User: I have a target, oxidized purine nucleoside triphosphate hydrolase from the Terrabacteria group, and a 76-residue minibinder.
Target: MRQATVCFLLRRHEVLLGLKKVRFGAGRYAGIGGGVEAREMPEQAALRELAEEIGVTVEEDQLQFRGEVTFLFSARPAWHQRVHIYTLTRWQGEPQESEEMRPEWFSVSALPLDRMWADAAHWLPEVLTGKTVRLECVYADDGATLSSVMAL
Starting binder: SRRKSYFDPDDPESMAAMRAFIERFLGDPDRPRDIEHEELFVDFLWENGMASEPPDFAEVDRNLPIFVAELRAAGQ
The target shows a helix-borne tryptophan, W79, at this site. What does the starting binder do with it?

Expert: It surrounds W79 with side chains: V42, L45 and W46 from helix 2, P55 from a loop, and F57 and V60 from helix 3 all pack there, while binder E38 hydrogen-bonds to it. Charges frame this patch. Binder E38 and D61 form salt bridges with the target's R76, and binder D43 pairs with the target's R2. The structures are computed, and every effect on binding is a model's plausible estimate, not a measurement.

User: Start with two loop substitutions, Y6N and E53D. Binder Y6 packs on the target's R23, and binder E53 lies near A4, G35, Q81 and V83. How does the variant do?

Expert: Predicted affinity decreases strongly, so the starting design stays the reference. Neither new residue has a reliably modelled position. N6 offers less surface than tyrosine to cover R23, which may contribute, but E53D only shortens an acid with slight contacts. The pair doesn't show which substitution matters more.

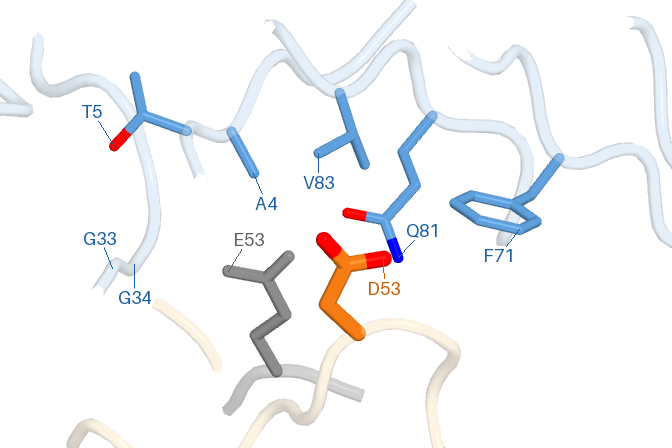
Substitution E53D in the binder, old side chain gray and new one orange, with target residues including A4, G34 and Q81 in blue. Only one of the repeated predictions is pictured each time, with dashes for its possible hydrogen bonds; only those that persist from model to model count as bonds in the text.

User: Next is P54F, a single substitution in the loop before helix 3. The proline packs on the target's W117. What does phenylalanine do?

Expert: It outperforms the reference in silico and becomes the new one. F54 keeps the W117 contact and adds packing on the target's A30. A larger, aromatic side chain plausibly suits this apolar spot better. Elsewhere, binder R3 gains a salt bridge with the target's E37, though it also sits near the like charge of R48.

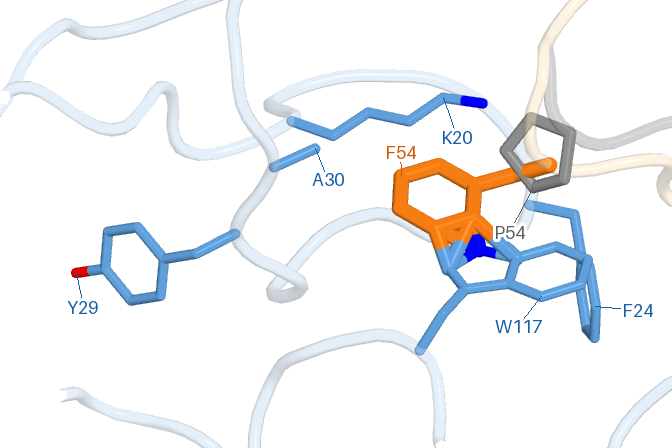
Substitution P54F in the binder, with target residues including F24, A30 and W117.

User: On helix 2, E38 has a salt bridge with the target's R76, packs on A78 and hydrogen-bonds to W79. What about E38D, which keeps the charge?

Expert: The calculation strongly disfavors it, and the reference stands. D38 keeps the salt bridge to R76 but loses both the A78 packing and the W79 hydrogen bond, while binder V42 picks up contact with A78. The likely reason is length: aspartate is one carbon shorter, and charge alone doesn't seem to be enough.

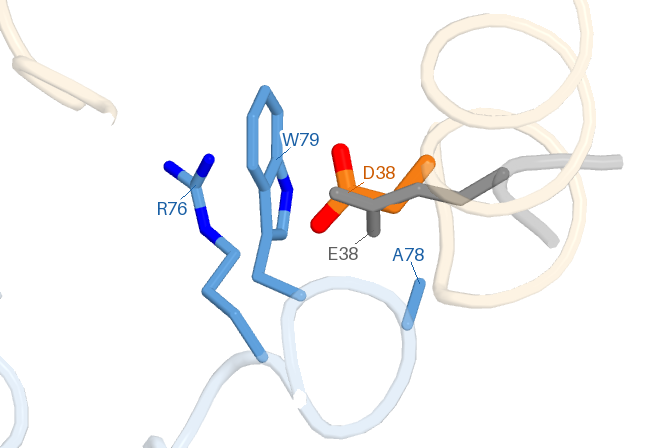
Substitution E38D in the binder, with the target's R76, A78 and W79.

User: Back at position 54, F54H swaps the phenylalanine for another ring, one that is more polar. How does it compare?

Expert: It is predicted to be strongly deleterious, so F54 is retained. The phenylalanine packs on A30 and W117, whereas the model can't place H54 with confidence. Histidine's polarity is a plausible handicap against such apolar neighbors.

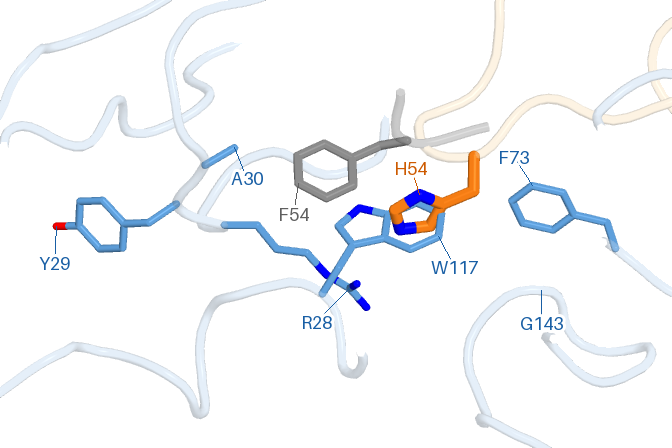
Substitution F54H in the binder, laid onto the earlier design's pose, with target residues including A30, F73 and W117.

User: Consider F54M together with F57W. Binder F57, on helix 3, packs on the target's F73, R76, W79 and G143.

Expert: The variant underperforms the reference, which is unchanged. M54 trades A30 for F73 and Y139 while keeping W117, W57 touches the same four residues as F57 did, and binder E53 even gains a backbone hydrogen bond to Q81. These contacts don't explain the decrease, and the pair can't say which substitution causes it.

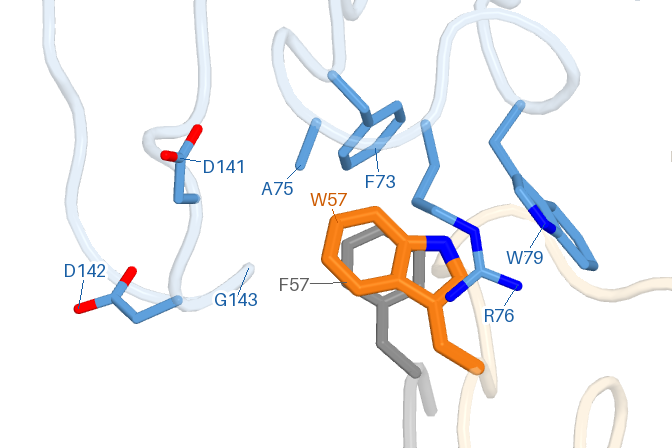
Substitution F57W in the binder, with target residues including F73, R76, W79 and G143.

User: Two more on helix 2: E39Y and W46D. Binder E39 makes a backbone hydrogen bond to the target's R2. Binder W46 packs on R2, G35, W79 and Q81, and its side chain hydrogen-bonds to the backbone of Q3.

Expert: Predicted affinity falls sharply, and both original residues stay. The interface is no longer confidently modelled at either position. Replacing a broad aromatic with a small acid probably forfeits much of the packing around W79, although E39Y may also contribute.

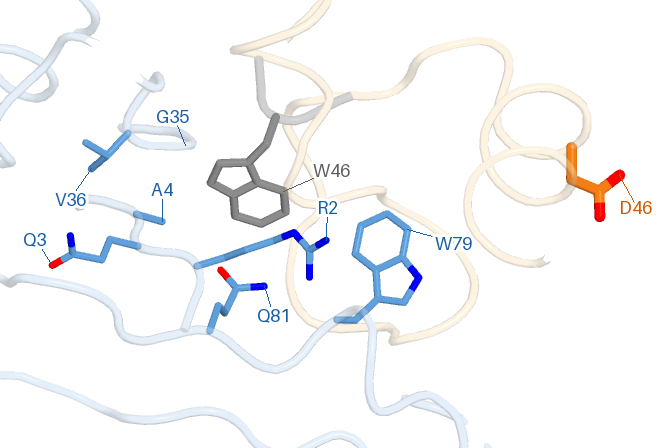
Substitution W46D in the binder, laid onto the earlier design's pose, with target residues including R2, Q3, G35 and W79.

User: Now a triple: E38F, F54M and E59G. Binder E59, on helix 3, packs on the target's R23 and forms a salt bridge with it.

Expert: This one is strongly disfavored by the calculation, leaving the reference as it was. None of the three new residues gets a dependable position. Two acids that face arginines are gone at once, E38 from R76 and E59 from R23, so lost charge pairing is a reasonable suspect. The share of each substitution remains unknown.

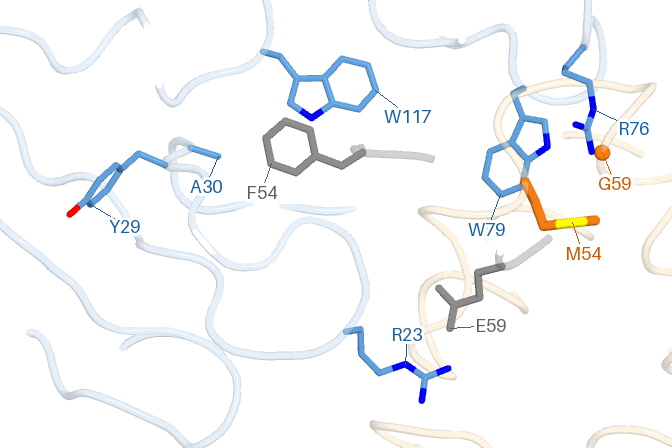
Substitutions F54M and E59G in the binder, laid onto the earlier design's pose, with target residues including R23, A30 and W117.

User: Take S5R with E53I, both in loops. Binder S5 hydrogen-bonds to the target's E100 through backbone and side chain, while binder E53 only grazes T5, G33, G34 and Q81.

Expert: The pair is predicted to be beneficial, and both substitutions enter the reference. R5 gives up E100 but forms salt bridges with the target's E49, E52 and E53, and hydrogen-bonds to the backbone of G33. I53 packs on G34 and Q81, with a backbone hydrogen bond to Q81. A basic residue facing an acidic cluster is a sensible match, even with the target's R48 close by, but the two effects aren't separated.

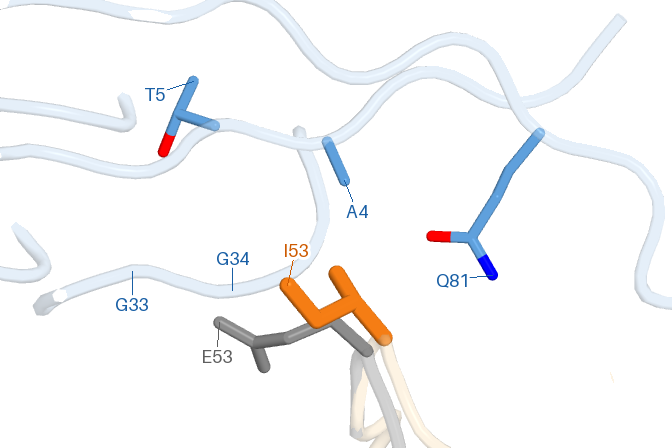
Substitution E53I in the binder, with target residues including T5, G33, G34 and Q81.

User: Next come A17L, F54M and V60T. Binder A17 is on helix 1, with no steady target contact. F54 now packs on the target's F71 and W117, and V60, on helix 3, packs on W79.

Expert: Predicted affinity increases, so all three are carried forward. M54 reaches F71, F73, W117 and Y139, which fits a flexible, apolar side chain among aromatics. L17 still has no steady contact, and T60 barely meets R76 and W79. There are losses too: the salt bridges from binder E39 to R2 and from binder E59 to R23 disappear. M54 is the clearest gain in contacts, but the credit belongs to the trio.

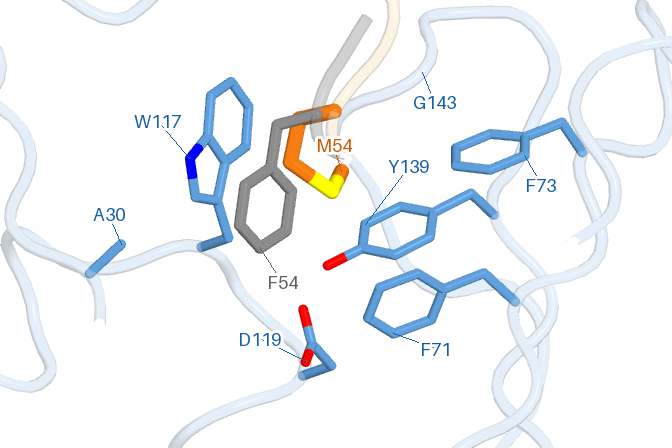
Substitution F54M in the binder, with target residues including F71, F73, W117 and Y139.

User: What if E38R, V42A and D61E are combined? Binder V42 packs on the target's R2 and W79, and binder D61 has a salt bridge with R76.

Expert: Together they are predicted to be strongly deleterious, and the reference is kept. No new contact can be read with confidence. E38R sets a positive charge against the target's R76, and V42A trims apolar surface near W79. Either could hurt, while D61E at least preserves the charge.

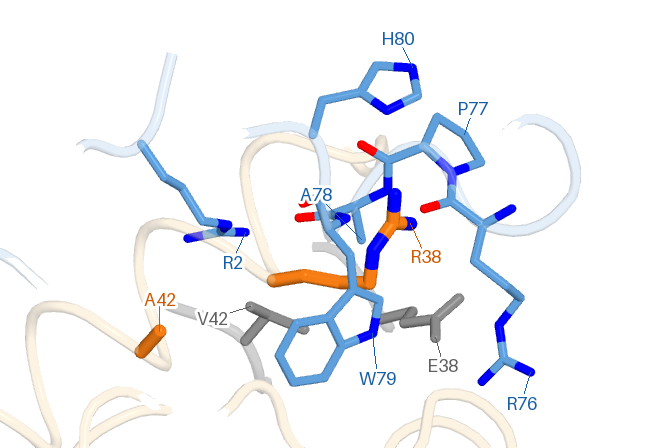
Substitutions V42A and E38R in the binder, laid onto the earlier design's pose, with target residues including R2, R76 and W79.

User: And a bulkier set, E39W and P55Y, alongside W46F? Binder P55 packs on the target's F73 and W79.

Expert: The variant falls far below the reference in silico, and none of it is adopted. All three positions lose their confident placement. W46F stays aromatic but can't make the side-chain hydrogen bond to Q3's backbone, one possible cost. Its partners could be equally responsible.

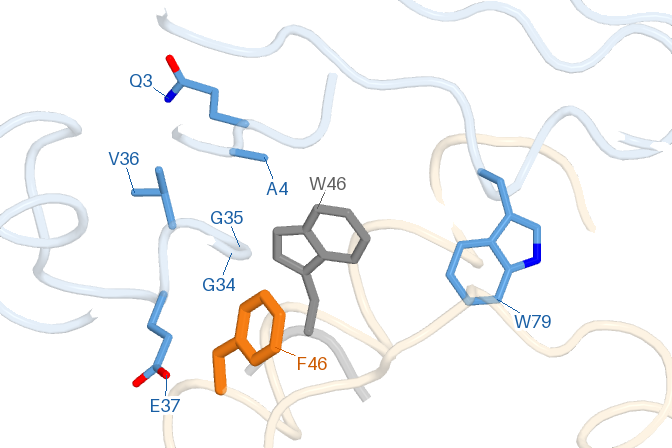
Substitution W46F in the binder, laid onto the earlier design's pose, with target residues including Q3, G35 and W79.

User: Try F57T alone, then, on helix 3.

Expert: It is predicted to be deleterious, though not drastically, and F57 stays. T57 packs only on the target's R76, losing F73, W79 and G143, and binder M54 lets go of F71. Threonine is probably too small to cover this aromatic patch.

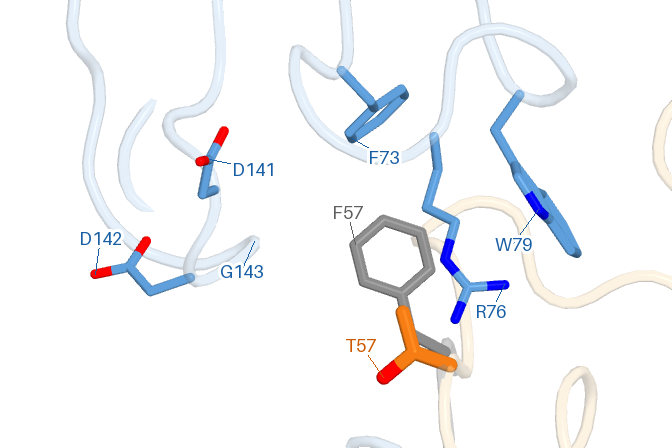
Substitution F57T in the binder, with target residues including F73, R76, W79 and G143.

User: Another triple: Y6W, E38R and L45A. Binder L45, on helix 2, packs on the target's W79.

Expert: Predicted affinity drops steeply, with no change to the reference. The modelled interface is uncertain at all three sites. E38R again puts like charges together at R76, and L45A removes apolar bulk from W79. Y6W keeps an aromatic near R23, so it is the less obvious suspect, but not an excluded one.

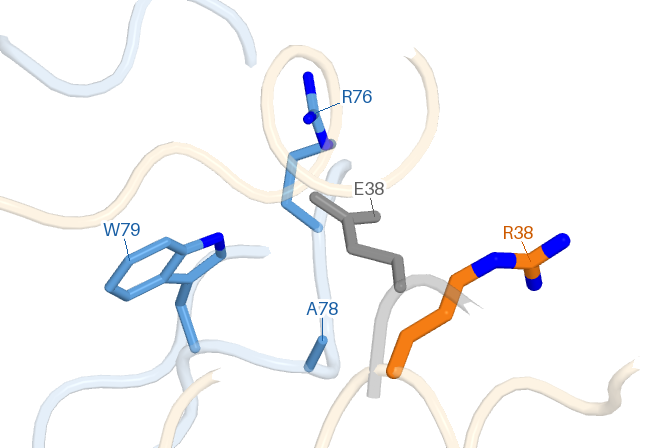
Substitution E38R in the binder, laid onto the earlier design's pose, with the target's R76, A78 and W79.

User: How about Y6E, V42E and D56L? Binder D56 sits in a loop and packs on the target's F24.

Expert: The calculation disfavors this variant by a wide margin, and the reference holds. Its new side chains have no trustworthy contacts. V42E puts a charge where an apolar residue packed on W79, a plausible problem even with R2 nearby. The other two substitutions can't be judged separately.

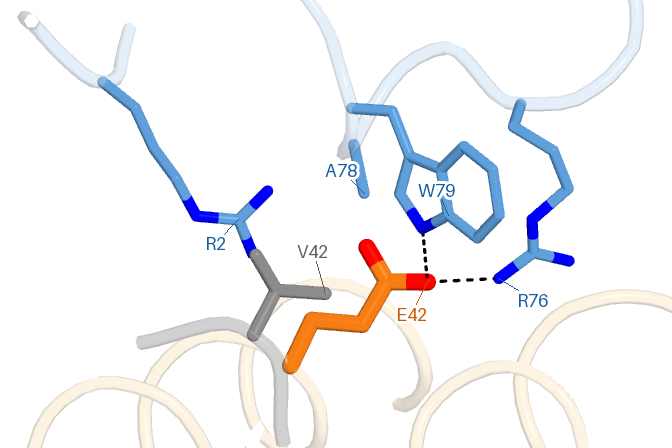
Substitution V42E in the binder, with the target's R2, R76, A78 and W79.

User: Then R3Q, E39D and T60L. Binder R3 has salt bridges with the target's E37 and E52, and lies near R48.

Expert: The trio is strongly deleterious by prediction, so R3, E39 and T60 remain. Confidence in the pose is lost at each position. Neutral glutamine can't replace R3's two salt bridges, which may be part of the cost, but the grouping hides how much.

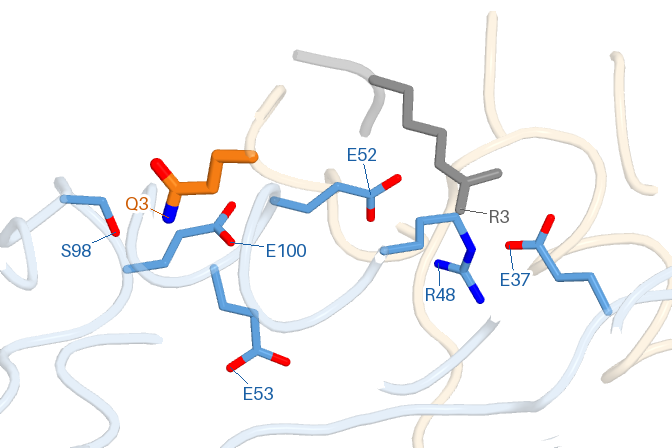
Substitution R3Q in the binder, laid onto the earlier design's pose, with target residues including E37, R48 and E52.

User: Isolate position 39 with E39V. Its listed contact is a backbone hydrogen bond to the target's R2.

Expert: Even alone, it greatly underperforms the reference, and E39 is kept. V39 has no confident placement. Valine still has a backbone, so the listed contact doesn't explain the result. Losing a negative charge near R2 is a possible reason.

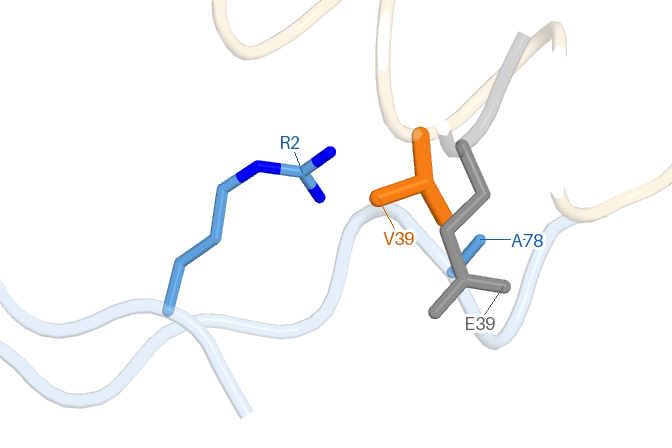
Substitution E39V in the binder, with the target's R2 and A78.

User: And E38V, also by itself?

Expert: Predicted affinity decreases markedly, and E38 stays in the reference. The glutamate packs on R76 and A78, pairs with R76 and hydrogen-bonds to W79, but V38 can't be confidently positioned. Valine can neither pair with R76 nor make that side-chain hydrogen bond, which likely matters.

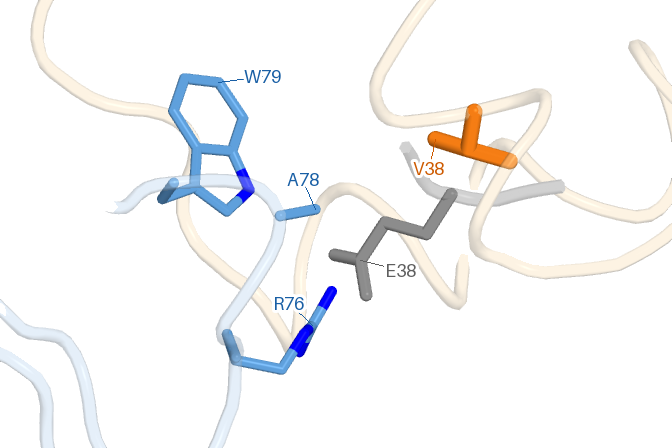
Substitution E38V in the binder, laid onto the earlier design's pose, with the target's R76, A78 and W79.

User: Which design comes out best overall?

Expert: The reference carrying S5R, A17L, E53I, P54M and V60T, which is predicted to be far better than the start.
Best design: SRRKRYFDPDDPESMALMRAFIERFLGDPDRPRDIEHEELFVDFLWENGMASIMPDFAETDRNLPIFVAELRAAGQ

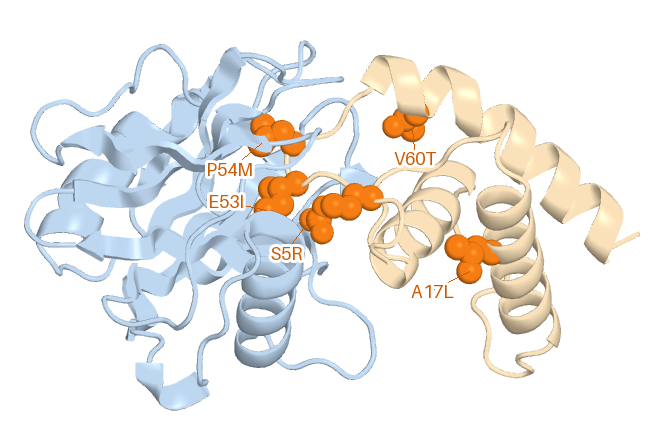
The whole complex, target pale blue and binder pale orange, with the side chains that differ from the start as orange spheres.

User: So what does this target want from a binder?

Expert: Around W79 and F73, the predictions favor apolar bulk. Position 57 wants phenylalanine: threonine alone is worse, and tryptophan is unproven because it was paired with F54M. V42, L45 and W46 look worth keeping, though their replacements appear only in combinations. At position 54, near W117, phenylalanine beats proline and histidine fares badly; methionine succeeds in one combination and not in others.

Charge needs equal care. Position 38 wants glutamate specifically, since both aspartate and valine fail alone, and arginine appears only in failing combinations. Position 39 also favors glutamate: valine fails alone, for reasons the contacts leave unclear. Binder D43 and D61 suit the target's R2 and R76, although D43 is never varied and D61 only within a group. Basic residues at positions 3 and 5 suit the acidic stretch of E37, E49, E52 and E53, and isoleucine at 53 fits beside G34 and Q81, with the support for R5 and I53 coming from one joint variant.

What to avoid, on these predictions, is shortening or neutralizing E38, placing a polar ring at 54, or shrinking F57. Positive charge facing R76 and lost bulk around W79 also look risky, but that evidence comes from grouped substitutions.